# Shaping a helical minibinder for a PRORP repeat region

The target is the pentacotripeptide-repeat region of a PRORP domain-containing protein from Phaseolus angularis: MLRLFQWASTQPNYSAHPSIFHELLGQLGRVGSVDSMLSLLNQMHSSACPVDESTFLIFLETYANFELHAEINIVIHLMEHDFALKPRTRFYNVALNLLVKANKLKLVETLHSKIVTDGVTPDVSTFIILIRALCKAH

The starting design is a 66-residue minibinder: MSAELTPEDIREARELFERLRRRMGRRGDSLIRRVEEGLQELPDDPEGFRRAVRELKRALEELERQ

Folding the sequences together gives this model.
């Protein structure tokens, strides 16, 4: 699929919908091919295909599945600085929940500090996730 | 009929957070304070507050059985 997609993307009038990129990213994520995912993300960007929050959720899931929890901040940095996307409450709640499931209280505290510093408004789900982190860590 | 927060709701939450603080000691003290304060500042969402308190109670009971 990737080679056929790469060939099609070189055609003059080809414009890939984000869902095709998301499917390919998902396939690469299931096998943990993070370097290929980053290359494909750059190809999305250079093809003027819209990259949004849901694109980066695929990276979060991949990183959590392969125990790359400390590297989640690298995904957020890339999102903010290379794609000018400010993560919102739902995105942060997904990231927090993945860290809580992995029992990474220090990473939860760090990410929560970033949420506060960025002025992102927490919701009820945010606080429930933080409560779970505290009780699990004890 | 929104089931506004009662004095009992607030008292229960305060007691549960104090129980959590005692079990954590100094560990997580800053985060516990932020959560307790943040819940009190939620915009007019009594059901959200009660849901968070129920989760805290459930989690504390589970922790205390261990």
């Amino acid at each position: 699929m990737l080679r056929l997609f790469q060939w099609a993307s070189t055609q003059p009038n080809y414009s890939a919908h984000p869902s095709i990129f998301h499917e390919l990213l998902g396939q690469l994520g299931r096998v943990g091919s993070v370097d290929s995912m980053l290359s494909l993300l750059n190809q999305m960007h250079s093809s003027a295909c819209p990259v949004d929050e849901s694109t980066f959720l695929i990276f979060l899931e991949t990183y959590a599945n392969f125990e790359l929890h400390a590297e989640i901040n690298i995904v957020i940095h890339l999102m903010e600085h290379d794609f000018a996307l400010k993560p919102r409450t739902r995105f942060y709640n997904v990231a927090l929940n993945l860290l809580v499931k992995a029992n990474k209280l220090k990473l939860v505290e760090t990410l929560h500090s970033k949420i506060v510093t960025d002025g992102v408004t927490p919701d009820v789900s945010t606080f429930i996730i933080l409560i779970r982190a505290l009780c699990k860590a004890h | 009929m929104s089931a506004e927060l009662t004095p009992e709701d607030i008292r229960e939450a305060r007691e549960l957070f104090e129980r959590l603080r005692r079990r954590m000691g100094r560990r997580g003290d800053s985060l516990i304070r932020r959560v307790e304060e943040g819940l009190q500042e939620l915009p007019d969402d009594p059901e959200g507050f009660r849901r968070a308190v129920r989760e805290l109670k459930r989690a504390l009971e589970e922790l205390e059985r261990q």

The site lies on the target's C-terminal helices and adjoining loops. It includes a hydrophobic patch of Phe127, Leu130, Ile131 and Leu134, bordered by polar residues such as Glu109, His112 and His138. Residue numbers above 100 always belong to the target here, and all mutations are in the binder.

Every structure and effect described comes from a structure prediction model, and no binding has been measured. Each design is compared with the baseline, the best design so far, which is initially the starting sequence.

## The flanks of the hydrophobic patch

Are arginine 27 to histidine and glutamate 55 to asparagine, together, favourable or unfavourable for binding? Strongly unfavourable, the model predicts. In the baseline, Arg27 hydrogen-bonds to the backbone of target Ala137, and Glu55 forms a salt bridge with Arg132. Histidine has less reach and asparagine no charge, which may explain why no reliable pose emerges.

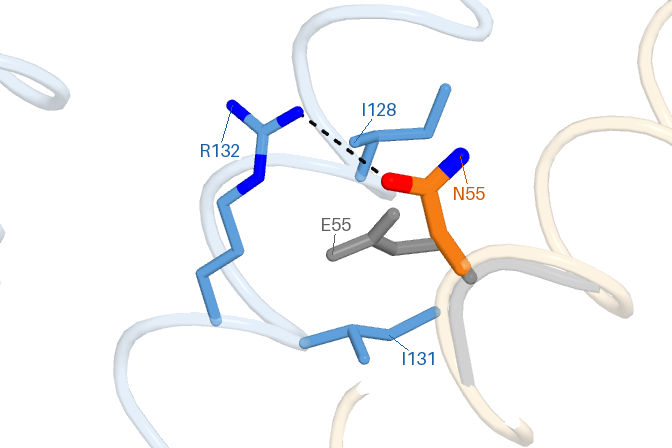
Glutamate 55 to asparagine near target Ile128, Ile131 and Arg132, with the old side chain gray, the new one orange and target residues blue. Dashes in these pictures mark polar contacts in a single prediction; only those that persist from model to model count as bonds in the text.

Would swapping the baseline for a design with glycine 38 to proline and glutamate 55 to tryptophan improve binding? No, a large setback is predicted, and the binder's placement becomes uncertain. Gly38 only grazes target Phe127, but proline there could kink the second helix. Tryptophan also cannot pair with Arg132 as glutamate does.

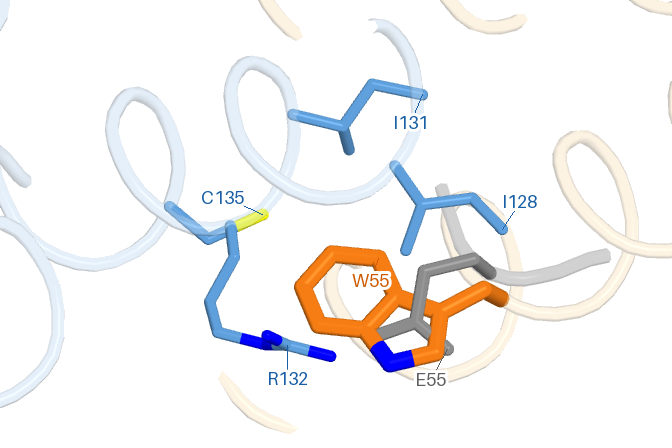
Glutamate 55 to tryptophan beside target Ile128, Ile131, Arg132 and Cys135.

Arginine 23 to serine, arginine 27 to methionine, leucine 42 to phenylalanine and leucine 56 to methionine: keep or toss? Toss; predicted binding worsens sharply. The arginines meet target His138 and Ala137, while the leucines rest against Phe127 and Ile131. With changes all along the interface and no dependable pose, the cause cannot be assigned.

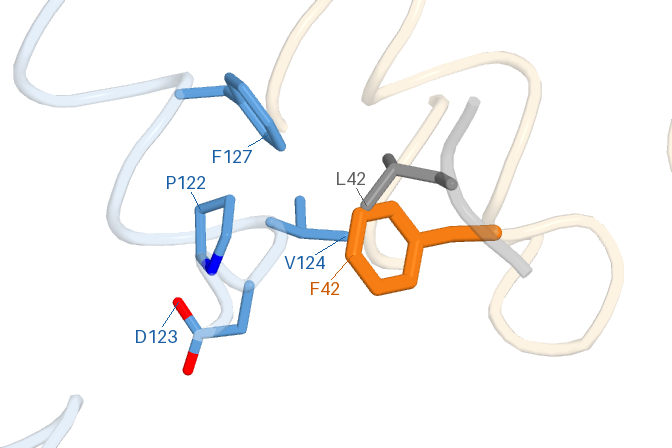
Leucine 42 to phenylalanine near target Pro122, Asp123, Val124 and Phe127.

## The face of the second helix

Is pairing leucine 31 to tryptophan with glycine 38 to threonine favourable or unfavourable? Favourable for predicted binding, and this design becomes the baseline. Leu31 touches target His112, Leu130 and Leu134; tryptophan gives up His112, adds Val108 and Ala133, and hydrogen-bonds to Glu109. Where glycine offers almost nothing, Thr38 hydrogen-bonds to His112 and nestles against Pro122, Phe127 and Leu130.

The pose shifts, so binder Arg34 also bonds to His112 and Phe17 reaches Phe127, while Arg27 loses its bond to Ala137. Either mutation could drive the gain.

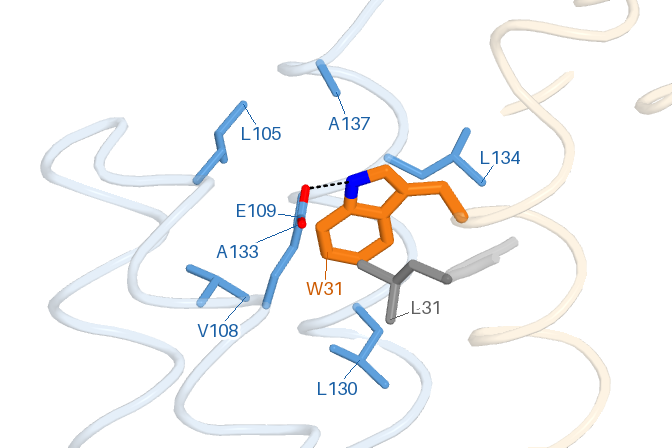
Leucine 31 to tryptophan among target Val108, Glu109, Leu130, Ala133 and Leu134.

Would a design with isoleucine 32 to valine, valine 35 to phenylalanine, leucine 42 to phenylalanine and glycine 48 to serine improve on the baseline? No, it is predicted to be a major setback, with no convincing pose. Ile32 and Gly48 only brush the target, but Val35 sits amid the hydrophobic patch and Leu42 now lies along target Pro122 to Val124. Aromatic rings may crowd those places.

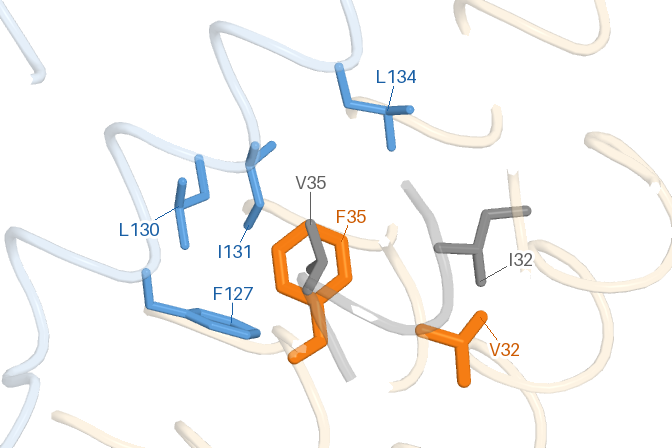
Valine 35 to phenylalanine and isoleucine 32 to valine facing target Phe127, Leu130, Ile131 and Leu134.

Arginine 34 to leucine, leucine 39 to glutamate, aspartate 45 to serine and leucine 56 to tyrosine: keep or toss? Toss; modelled binding falls steeply and the pose is unresolved. Leucine cannot supply Arg34's hydrogen bond to target His112. Position 39 gains a charge beside Phe127, and position 56 gains bulk beside Phe127 and Ile131, both plausible costs. Asp45 has no lasting contact to lose.

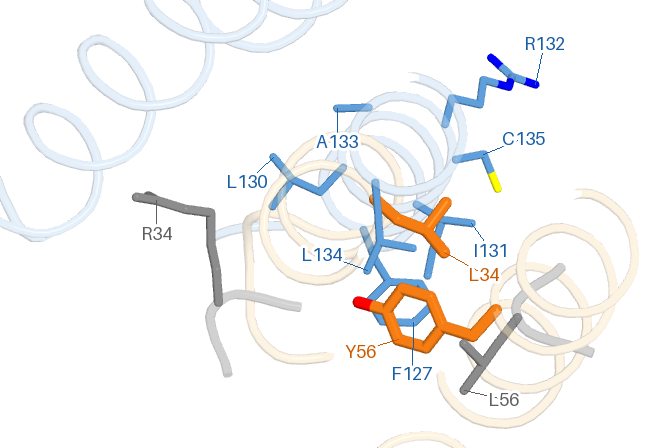
Arginine 34 to leucine and leucine 56 to tyrosine, laid onto the earlier design's pose, with target Phe127, Leu130, Ile131 and Leu134.

Are tryptophan 31 to glutamine and alanine 59 to phenylalanine favourable or unfavourable? Very unfavourable in the prediction, which fails to settle on a pose. Glutamine offers little hydrophobic cover for target Ala133 and Leu134, where Trp31 lies. Ala59 just skims Ile131 and Cys135, but a ring may not fit there.

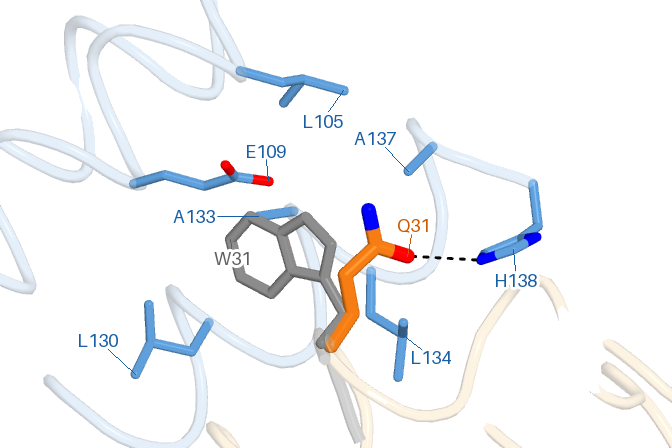
Tryptophan 31 to glutamine near target Glu109, Leu130, Ala133 and Leu134.

## Around His112 and the Pro122 loop

Would adopting arginine 34 to tyrosine and threonine 38 to histidine improve the binder? No, the model expects a severe setback and cannot place it reliably. Both original residues hydrogen-bond to target His112. Their replacements can form hydrogen bonds too, but rigid rings probably struggle to reproduce the geometry.

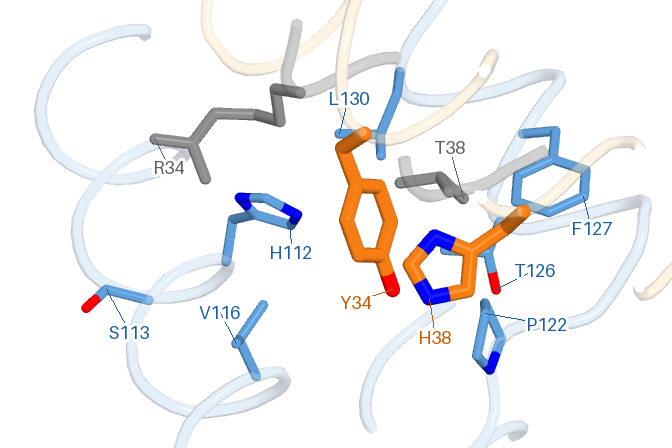
Arginine 34 to tyrosine and threonine 38 to histidine around target His112, Ser113, Pro122 and Phe127.

Glutamate 41 to lysine, leucine 42 to phenylalanine, leucine 56 to lysine and alanine 59 to methionine: keep or toss? Toss; binding is predicted to be far worse, with no trustworthy pose. Glu41 and Leu42 lean on target Pro122, while Leu56 and, faintly, Ala59 touch Ile131. Lysine at the hydrophobic position 56 is a likely culprit, though Phe42 has now appeared repeatedly in designs that lose their pose.

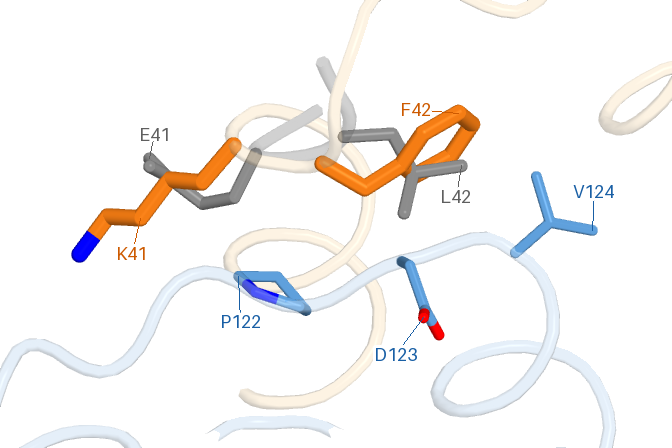
Leucine 42 to phenylalanine and glutamate 41 to lysine by target Pro122, Asp123 and Val124.

Is leucine 20 to asparagine with arginine 34 to alanine favourable or unfavourable? Heavily unfavourable as modelled, and the docking is again uncertain. Asparagine puts a polar group where Leu20 covers target Leu134, and alanine is too short to take over Arg34's contacts with Glu109 and His112. Both may contribute.

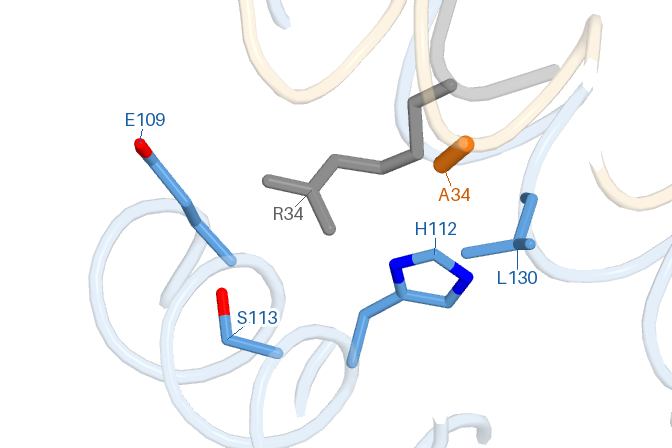
Arginine 34 to alanine opposite target Glu109, His112, Ser113 and Leu130.

Would trading the baseline for arginine 34 to lysine plus threonine 38 to alanine be an improvement? No, the predicted setback is large, although a pose survives. Lys34 still touches target Glu109 and His112, and Ala38 still meets Pro122 and Phe127. However, both hydrogen bonds to His112 vanish, as does position 38's contact with Leu130. Keeping charge and rough shape seems insufficient.

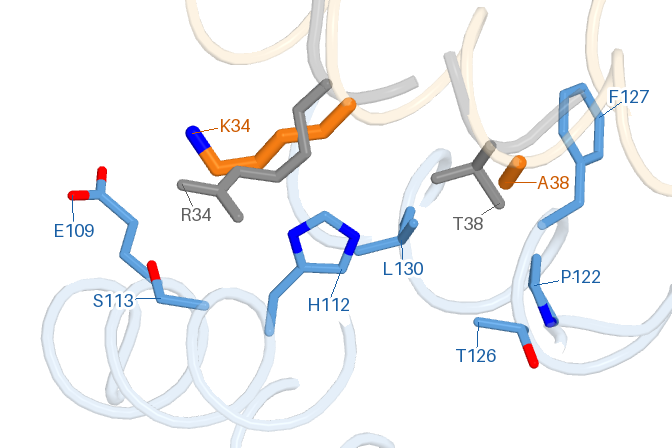
Threonine 38 to alanine and arginine 34 to lysine near target Glu109, His112, Pro122 and Phe127.

Glutamate 41 to alanine and arginine 58 to lysine: keep or toss? Keep; predicted binding improves, and both join the baseline. Ala41 touches target Pro122 as glutamate does, and neither residue at 58 makes a steady contact. Binder Arg34 gains a hydrogen bond to Ser113, while Trp31 loses Leu130. The mutated residues' own contacts do not explain the gain.

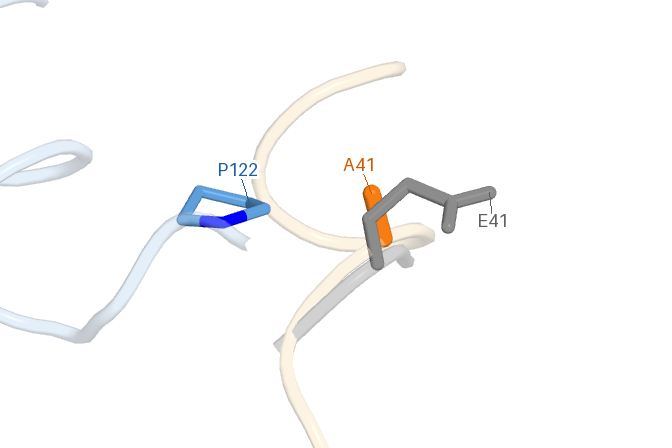
Glutamate 41 to alanine next to target Pro122.

Are glycine 28 to asparagine, threonine 38 to serine, alanine 59 to tyrosine and leucine 63 to isoleucine favourable or unfavourable? Unfavourable by a wide predicted margin. Ser38 keeps the bond to target His112 but loses Phe127 and Leu130, suggesting that threonine's methyl group matters. Position 28 loses a faint touch on His138, position 63 leaves Cys135, and binder Leu20 and Met24 slip off Leu134. New interactions, including a hydrogen bond from Tyr59 to His138, apparently cannot compensate.

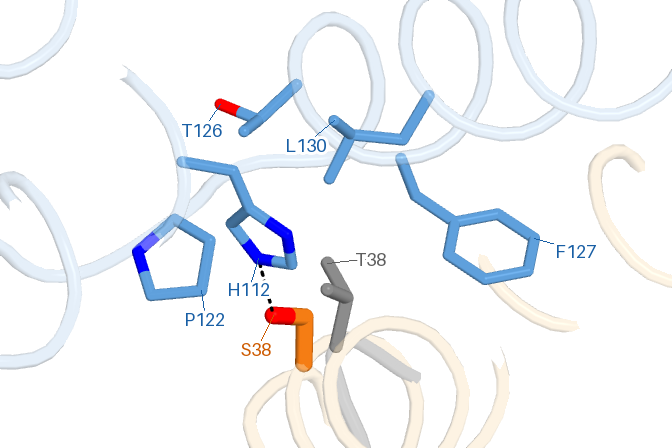
Threonine 38 to serine among target His112, Pro122, Thr126, Phe127 and Leu130.

## The outer surface and the central patch

Would a design with arginine 11 to alanine, glutamate 18 to alanine, arginine 34 to alanine and arginine 51 to glutamate improve on the baseline? No, it is a setback in predicted binding. Positions 11 and 18 make no regular target contact, and position 51 touches target Val124 with either charge. Ala34 loses the hydrogen bonds to His112 and Ser113, the likeliest cause. This time the pose persists, so Arg34 looks helpful without being essential for docking.

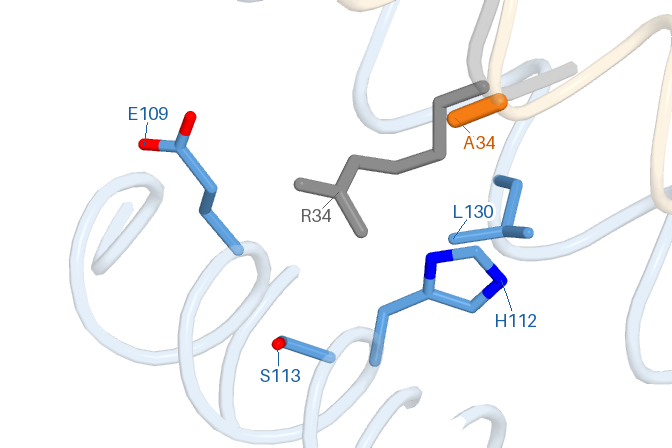
Arginine 34 to alanine facing target Glu109, His112 and Ser113.

Arginine 23 to alanine, tryptophan 31 to leucine, glutamate 36 to glutamine and lysine 57 to arginine: keep or toss? Either; predicted binding is about the same, and the baseline stays. Leu31 retains target Ala133 and Leu134 but loses Val108 and the hydrogen bond to Glu109. Binder Ser30 and Arg34 now bond to Glu109, perhaps compensating. Ala23 merely grazes His138, and positions 36 and 57 stay off the interface.

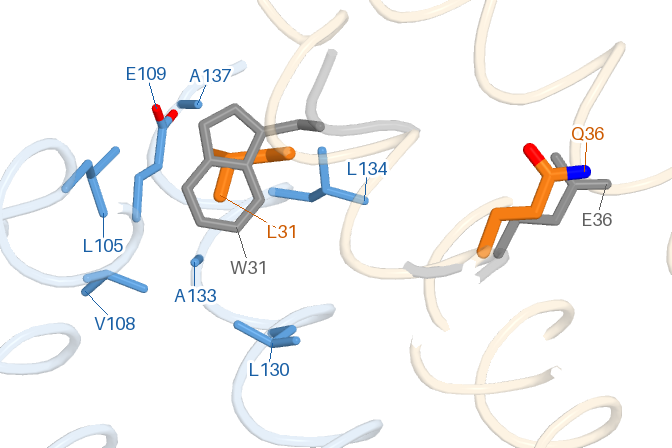
Tryptophan 31 to leucine and glutamate 36 to glutamine, with target Val108, Glu109, Ala133 and Leu134.

Are arginine 23 to valine, tryptophan 31 to leucine, valine 35 to leucine and glutamine 40 to alanine favourable or unfavourable? Favourable, the model predicts, and all are carried forward. Leu35 meets the same target residues as valine, Phe127, Leu130, Ile131 and Leu134, but may fill the space better. Leu31 covers Ala133 and Leu134, and binder Ser30 takes over the bond to Glu109. Met24 gains Ala137 and Ile32 gains Leu134, while Val23 only brushes His138 and position 40 remains clear of the target. Leu35 is a plausible source of the gain, but is never tested alone.

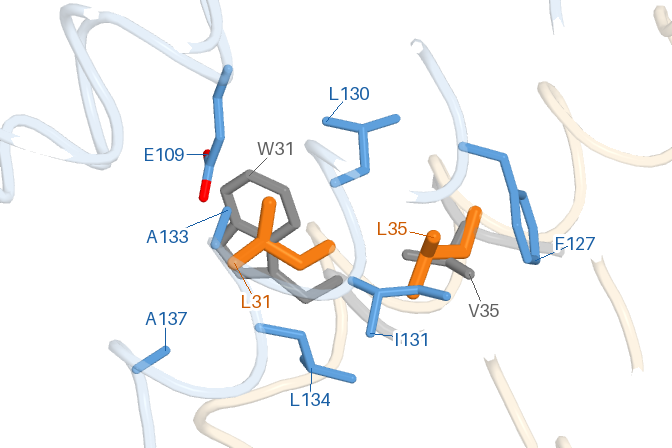
Tryptophan 31 to leucine and valine 35 to leucine against target Phe127, Leu130, Ile131, Ala133 and Leu134.

## What this target wants from a binder

That last design is the best overall, with a confidently modelled interface and much better predicted binding than the start: MSAELTPEDIREARELFERLRRVMGRRGDSLIRRLEETLAALPDDPEGFRRAVRELKKALEELERQ

It carries Val23, Leu35, Thr38, Ala40, Ala41 and Lys58, with position 31 back at leucine.

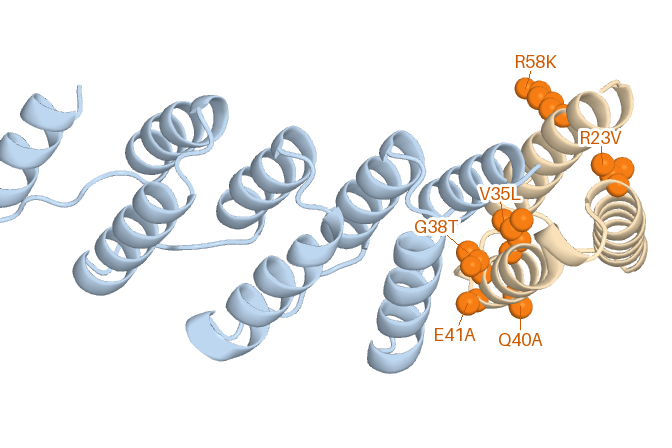
The final complex, with the target pale blue, the binder pale orange and side chains that differ from the start as orange spheres.

The predictions favour hydrophobic cover over the target's central patch. Binder Leu35 sits in the middle, with Phe17, Leu39 and Leu56 on Phe127, and Leu20, Met24, Leu31 and Ile32 on Leu134. Position 31 accommodates leucine or tryptophan. At one edge, Ala41 and Leu42 rest on the Pro122 loop; at the other, Leu63 meets Cys135 and His138.

On the polar rim, they favour arginine at binder position 34, long enough to bond with target Glu109, His112 and Ser113, supported by Ser30 at Glu109. At position 38 they favour threonine, which both hydrogen-bonds to His112 and touches the hydrophobic patch.

The predictions argue against replacing Arg34 or Thr38, even conservatively, and against proline within the second helix. They also discourage polar or charged residues at 20, 31, 39 and 56, aromatic rings at 35 and 42, and bulky residues at 59. Because every design combines mutations, each of these warnings is an inference from the overall pattern.